Scientist: The target is the Gamma-butyrobetaine hydroxylase-like N-terminal domain-containing protein from bacteria.

Target sequence: MPTPTNIYPIDANTIGIEWDDGRQTKYALRNLRGSCRCAVCVNEVTGQRVVFPEHIPENIRALEARPVGRYALQFVWSDGHDSGIYTFDYLRELGKNG

Starting minibinder sequence: GISDAEIRRIFRAAYADAKAEMSDDSDWIFFRFEFKGQPFPMNIRIEEEDKGLSDDEMEEKFEPNFRRVMLRIAAQ

Structure prediction before any mutation:
Amino acid sequence: MPTPTNIYPIDANTIGIEWDDGRQTKYALRNLRGSCRCAVCVNEVTGQRVVFPEHIPENIRALEARPVGRYALQFVWSDGHDSGIYTFDYLRELGKNG
Amino acid sequence: GISDAEIRRIFRAAYADAKAEMSDDSDWIFFRFEFKGQPFPMNIRIEEEDKGLSDDEMEEKFEPNFRRVMLRIAAQ
């Protein structure tokens, strides 16, 4: 499974990830925040999303993007949300669709 | 944009903060900086041999990529 080697800003609203398989993925920060699958953002029982991208401030910033084990990144967001853990598989999937 | 001198100042401040947070077991440098009041993280995975570098050696190795990212943001 590919792992990140570099996590960096593309521009003010977009973050990029370089992977050890030589690929790059890019994420609009608002869309990335709105794709969080934690229990606050997605109802665990129904699978229905509770927090949507349109609820996210346009100027949302990623304050931190730290590795969790060897399988995920934890993002800390400027809106105070810090329970978002994105597996590398999920990040790769999100990065396919832009 | 942003001047060369300001890029170096921002790099050195970000590096000092990242160094203060590093443990000997970390494989990452966690750069965080502000530009025009906005926070920007930049995280770089390092090799084991990089953990022994001096501050000047770390700057020489990592400042060029940091500078490239800063210039891209400043051009927005």
């Amino acid at each position: 499974m590919p792992t990140p080697t570099n996590i960096y800003p593309i521009d003010a609203n977009t973050i990029g990830i370089e992977w050890d398989d030589g690929r790059q993925t890019k994420y609009a920060l608002r869309n990335l925040r709105g794709s969080c699958r934690c229990a606050v953002c997605v109802n665990e029982v129904t699978g229905q999303r509770v927090v949507f991208p349109e609820h996210i401030p346009e100027n949302i910033r990623a304050l931190e993007a730290r590795p969790v084990g060897r399988y995920a990144l934890q993002f800390v967001w400027s809106d105070g949300h810090d329970s978002g853990i994105y597996t590398f598989d999920y990040l790769r999937e999100l990065g396919k669709n832009g | 944009g942003i001047s060369d001198a300001e890029i170096r100042r921002i790099f050195r401040a970000a590096y000092a903060d990242a160094k203060a947070e590093m443990s000997d077991d970390s494989d990452w440098i966690f750069f965080r900086f502000e530009f025009k009041g906005q926070p920007f993280p930049m995280n770089i995975r390092i090799e084991e041999e990089d953990k022994g570098l001096s501050d000047d050696e770390m700057e020489e190795k990592f400042e060029p990529n940091f500078r490239r990212v800063m210039l891209r943001i400043a051009a927005q």

All structures and binding outcomes here are computed predictions, with no experimental measurements behind them.

Imagine a binder that differs from this one only by P39->D. How does its affinity compare?

Colleague: Predicted affinity is roughly unchanged. In the binder's third strand, P39 rests against target R61 and L63. Aspartate gives up that packing and makes a backbone hydrogen bond with R61, while binder I73 gains contact with target D11. The gains may offset the loss. The starting design remains the parent, the best design so far, on which each mutant is built.

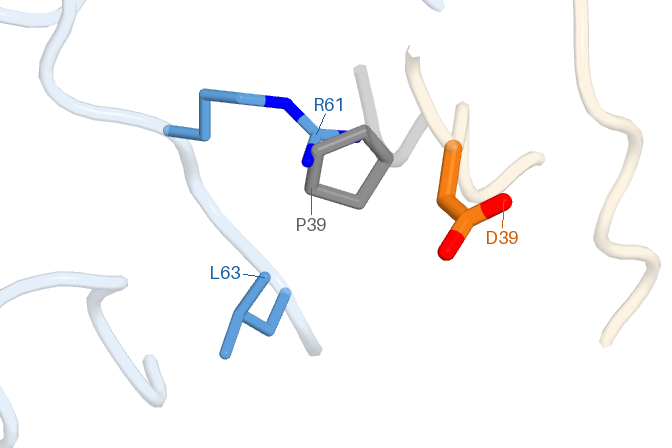
P39->D beside target R61 and L63, with the old side chain gray, the new one orange and target residues blue. The close-ups each come from a single predicted structure, whose polar contacts are dashed; the text follows the consensus of the predictions, so the two can differ.

Scientist: What verdict would you give M42->I?

Colleague: Neutral; predicted binding is flat, and the parent stays. Methionine in the fourth strand lies against target Y8, whereas isoleucine meets target P9, plausibly an even trade of hydrophobic contacts. Binder E21 loses its salt bridge to target R66 with no evident net cost.

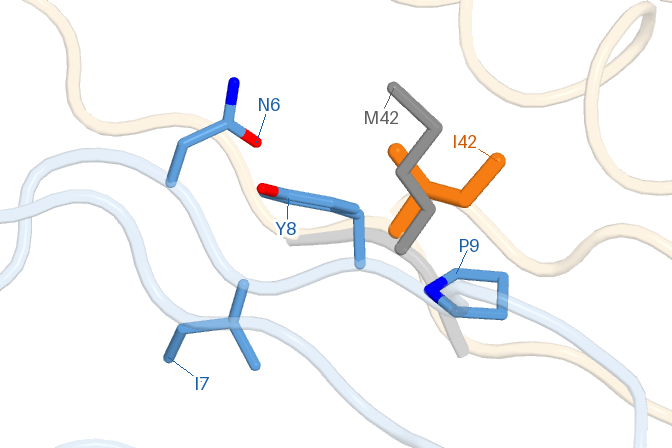
M42->I with target N6, I7, Y8 and P9.

Scientist: What outcome would you anticipate for R72->I?

Colleague: A decline in predicted binding. R72, in the binder's second helix, packs against target I10. The mutant cannot be placed confidently, so its contacts are unknown, but a short, branched side chain may lack arginine's reach.

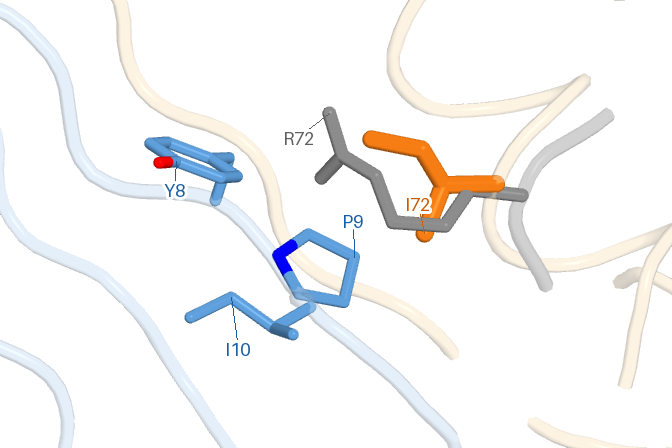
R72->I near target Y8, P9 and I10.

Scientist: What happens when the binder carries F33->H?

Colleague: Binding is predicted to deteriorate sharply. F33 in the second strand only grazes target P9, and the mutant has no reliable bound arrangement. So slight a contact doesn't explain the drop; perhaps the more polar histidine disturbs the binder's own packing.

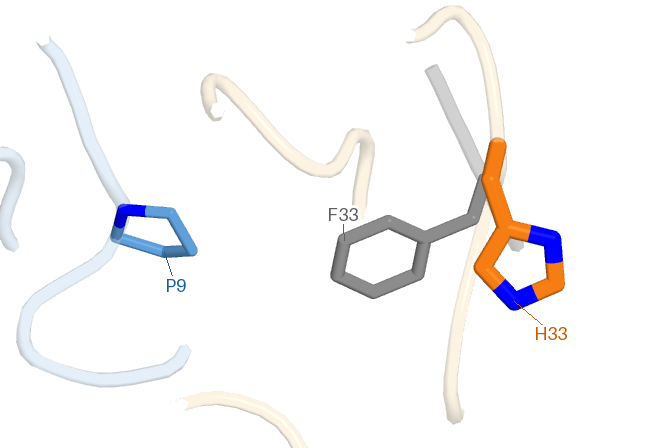
F33->H laid onto the parent's pose, beside target P9.

Scientist: Does R72->Y give better affinity than the parent has?

Colleague: No, far poorer predicted affinity, with no trustworthy placement on the target. Neither tyrosine nor isoleucine substitutes for arginine beside target I10, which suggests that its flexible length or its charge matters.

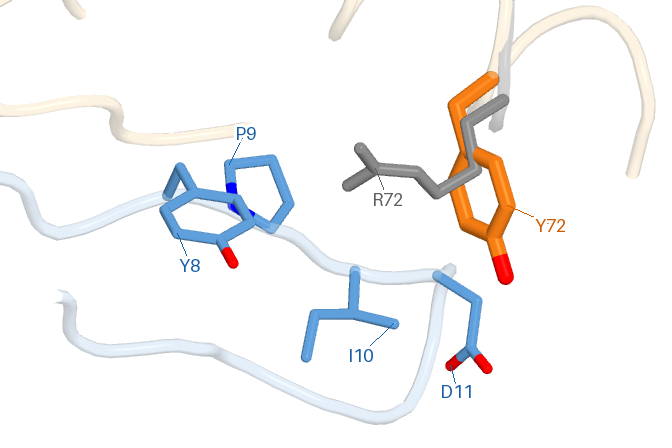
R72->Y with target Y8, P9, I10 and D11.

Scientist: Is binding preserved in the R32->W mutant?

Colleague: No, it's predicted to fall. Binder R32 sits in a loop near target R66, so removing a like charge might look helpful. Yet the mutant's position on the target is uncertain, and the contacts offer no explanation. A bulky aromatic may suit this loop poorly.

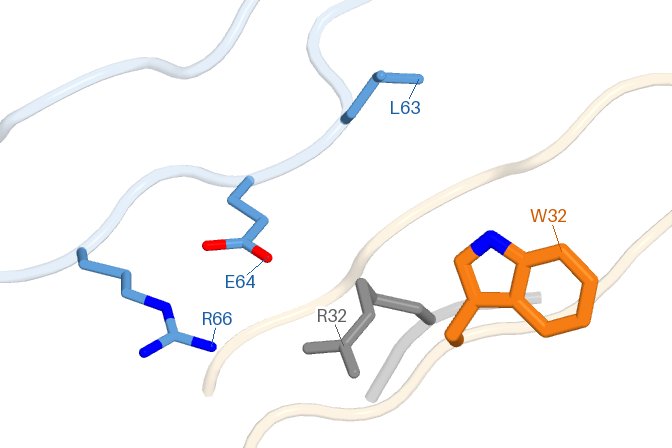
R32->W near target L63, E64 and R66.

Scientist: Suppose the only change is M42->W. How does affinity compare?

Colleague: Predicted affinity is higher, and this becomes the parent. Where methionine packs against target Y8, tryptophan covers Y8 and P9 and hydrogen-bonds to target N6. Its broad ring with an NH donor seems suited to this partly polar strand.

Nearby, binder F33 settles against target P9, binder P41 meets target E64, and binder R72 hydrogen-bonds to the backbone of target I10. Binder E21 and F30 lose their contacts with target R66.

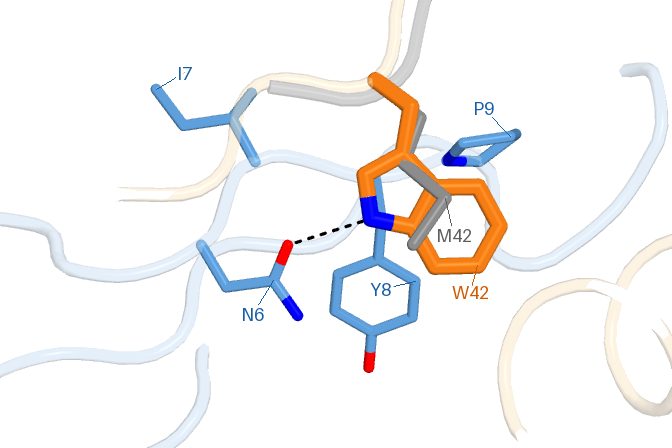
M42->W with target N6, I7, Y8 and P9.

Scientist: What's your verdict on W28->G?

Colleague: Strongly unfavourable; predicted binding drops a long way. W28 in the first strand spreads across target P4, T5, I7 and P67. Glycine has no side chain to cover that surface and may also loosen the strand. No dependable pose emerges for the mutant.

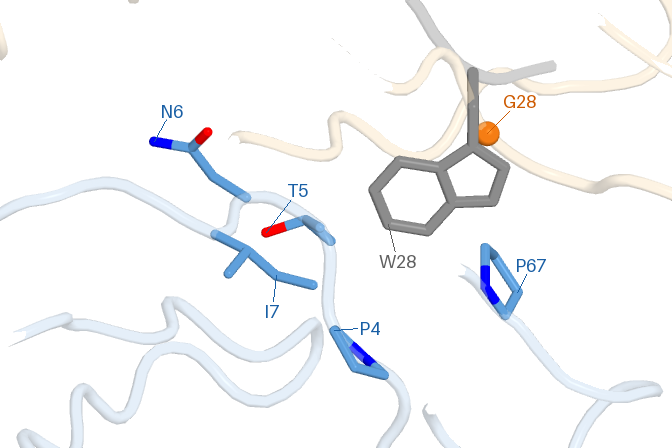
W28->G among target P4, T5, I7 and P67.

Scientist: What would you expect from I44->Q?

Colleague: A decline in modelled binding. Isoleucine in the fourth strand only brushes target T5 and N6, while glutamine hydrogen-bonds to the T5 backbone and to N6. Those added bonds don't account for the result. They may fail to repay the cost of shedding water and losing a good strand-forming residue.

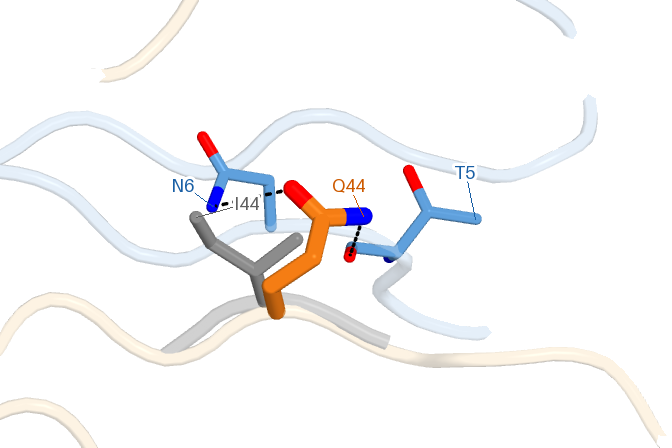
I44->Q beside target T5 and N6.

Scientist: What happens to binding with Q76->Y?

Colleague: It's predicted to deteriorate. Q76, the binder's last residue, packs against target D11 and hydrogen-bonds to both D11 and the backbone of target A12. Tyrosine instead lies against target A12 and N13, hydrogen-bonding to N13. Binder R72 also loses its packing with target I10 and D11, so the new contacts appear to be a poor exchange.

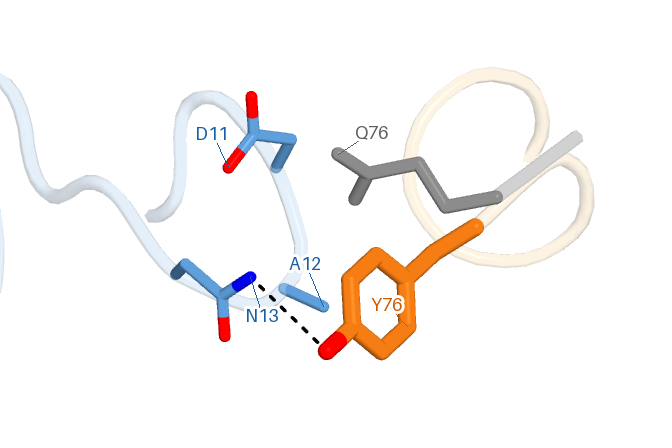
Q76->Y with target D11, A12 and N13.

Scientist: Does Q76->N improve on the parent's affinity?

Colleague: No, computed affinity is poorer. Asparagine still touches target D11 but loses glutamine's hydrogen bonds, probably because its amide sits on a shorter stalk. Binder R72 loses its packing again, along with its bond to the backbone of target I10.

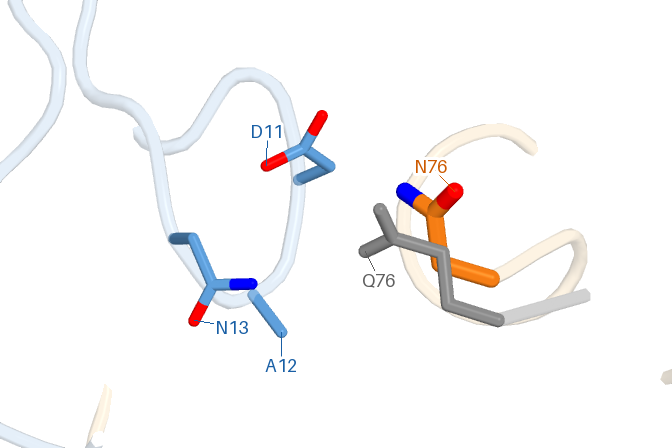
Q76->N with target D11, A12 and N13.

Scientist: Does binding hold up with R32->K?

Colleague: Yes, it's essentially preserved in the prediction, and the parent stays. In this parent, binder R32 forms a salt bridge with target E64, which lysine hardly reaches. That bridge therefore looks dispensable. Given the tryptophan result, a flexible, positively charged side chain may be what suits the loop.

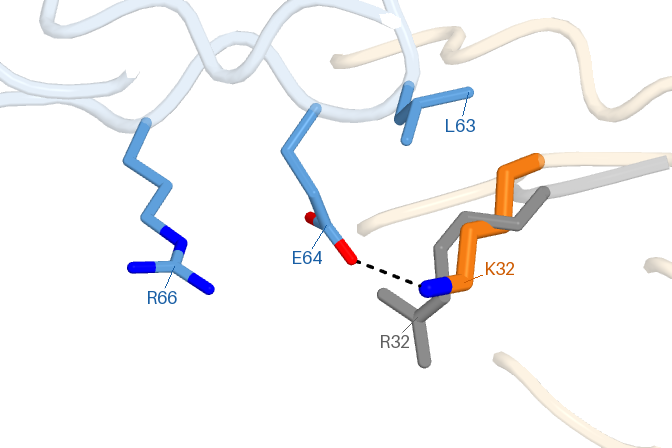
R32->K near target L63, E64 and R66.

Scientist: Picture the parent with just I73->R. Where does its affinity fall?

Colleague: Far below the parent's, by prediction. I73 in the second helix sits against target P9 and D11. Arginine might seem a partner for that aspartate, but the mutant has no convincing docked arrangement. A long, charged side chain probably disrupts the nonpolar packing around the proline.

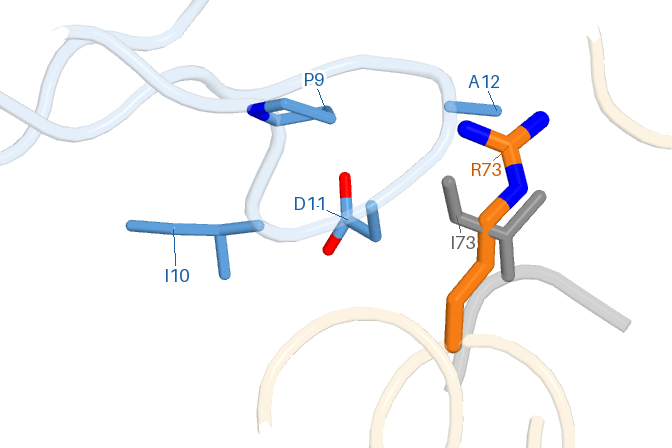
I73->R with target P9, I10, D11 and A12.

Scientist: How would you judge W42->F?

Colleague: Unfavourable; predicted binding goes down. Phenylalanine keeps contact with target Y8 but loses target P9 and the hydrogen bond to N6. Binder E21 and F30 regain target R66 without rescuing it. An aromatic ring alone seems insufficient, so tryptophan's size, its NH or both probably matter.

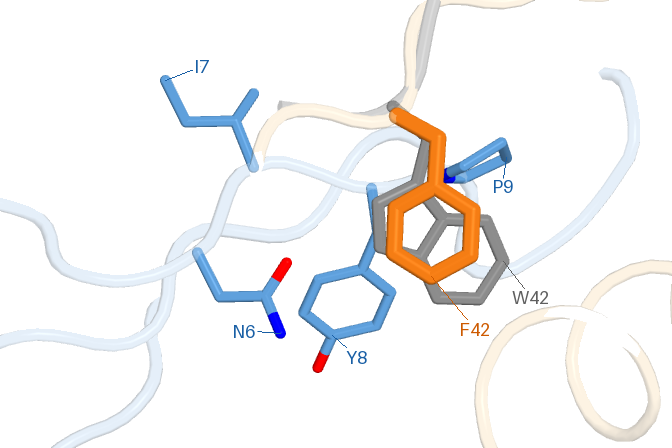
W42->F with target N6, I7, Y8 and P9.

Scientist: What do you anticipate for F33->Y?

Colleague: A steep decline in predicted binding. Binder F33 now rests on target P9, and adding a hydroxyl leaves the binding mode unresolved. Since histidine also fares badly, this position seems to need a wholly nonpolar side chain.

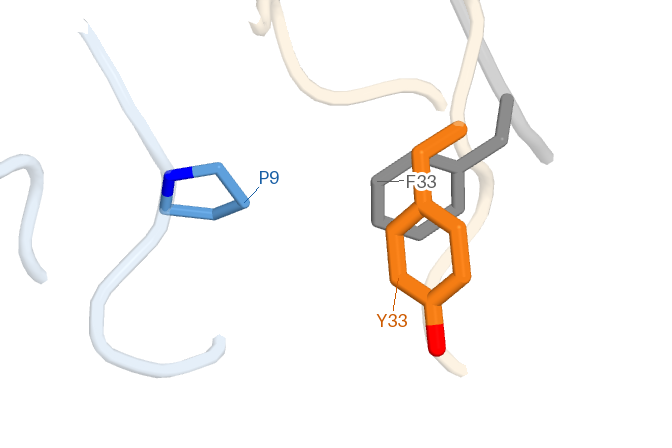
F33->Y beside target P9.

Scientist: How does binding respond to Q76->I?

Colleague: It's expected to weaken. Isoleucine keeps contact with target D11, but its side chain cannot hydrogen-bond, and binder R72's packing is lost once more. Tyrosine, asparagine and isoleucine all forfeit the bonds to target D11 and A12, which suggests that glutamine's length and amide work together.

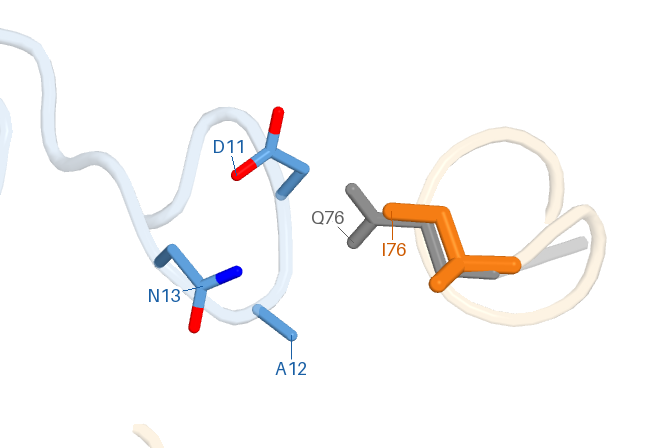
Q76->I with target D11, A12 and N13.

Scientist: Does F40->L give better affinity than the parent?

Colleague: No, much poorer predicted affinity. F40 in the third strand contacts target P9 and A12, while leucine keeps only P9. Binder F33 also comes away from target P9, and binder P41 from target E64. The larger, flat ring may help hold its neighbours in place.

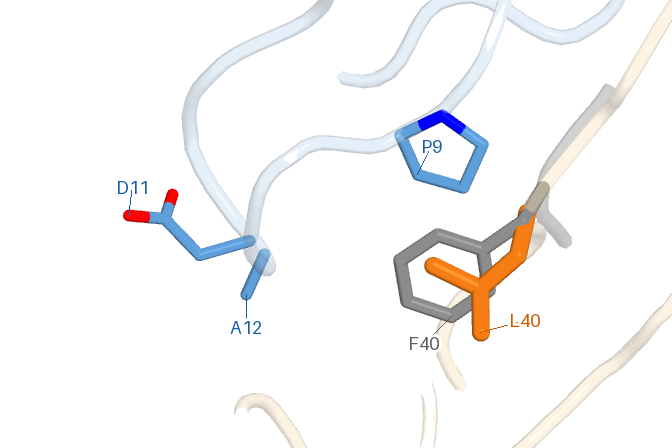
F40->L near target P9, D11 and A12.

Scientist: Is binding preserved with N43->V?

Colleague: Preserved and improved in the prediction, so this mutant becomes the parent. Both residues in the fourth strand pack against target I7 and share a backbone hydrogen bond with it. Valine trades asparagine's bond to the backbone of target A65 for packing against A65 and P67. A compact hydrophobe that favors strands probably fits this nonpolar patch better, even though some contacts elsewhere go, including binder W28 with target I7 and binder F40 with target A12.

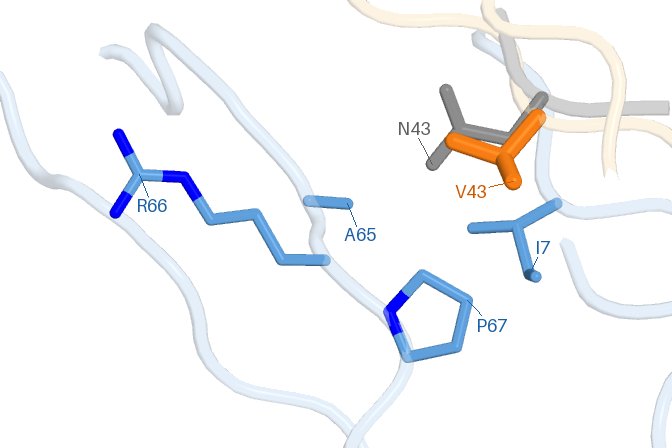
N43->V with target I7, A65, R66 and P67.

Scientist: Which design ranks highest overall?

Colleague: The one carrying M42->W/N43->V. With these mutations it is predicted to bind far better than the start, and its interface is confidently modelled.

Final sequence: GISDAEIRRIFRAAYADAKAEMSDDSDWIFFRFEFKGQPFPWVIRIEEEDKGLSDDEMEEKFEPNFRRVMLRIAAQ

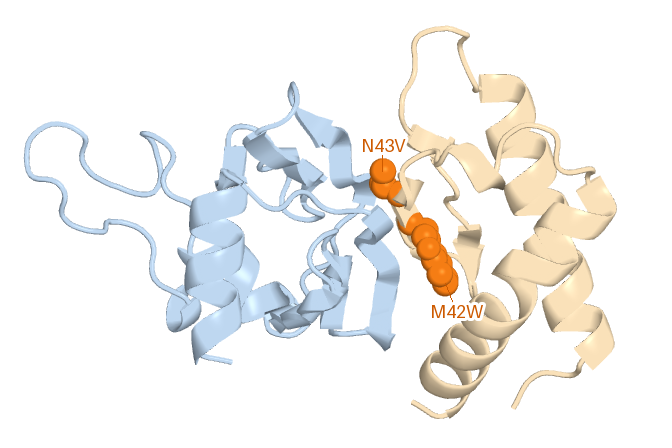
The whole final complex, with the target pale blue, the binder pale orange and the M42->W/N43->V side chains as orange spheres.

Scientist: What does this target want from a binder?

Colleague: The predictions favor a binder strand paired with the backbone of target T5 and I7. On it, tryptophan at 42 spans target N6, Y8 and P9, and a small branched hydrophobe at 43 meets target I7, A65 and P67. Around that strand, they favor the large ring of binder W28 against target P4 and P67, phenylalanines at binder 33 and 40 against target P9, and nonpolar isoleucine at 73. Binder R72 and Q76 supply long, polar side chains along target I10 to A12.

Binder position 39 tolerates aspartate, and 32 tolerates lysine but not tryptophan. The predictions disfavor adding polarity at binder 33, 44 or 73, shrinking the aromatics at 28, 40 or 42, and the replacements tried at 72 and 76, even where a new hydrogen bond appears.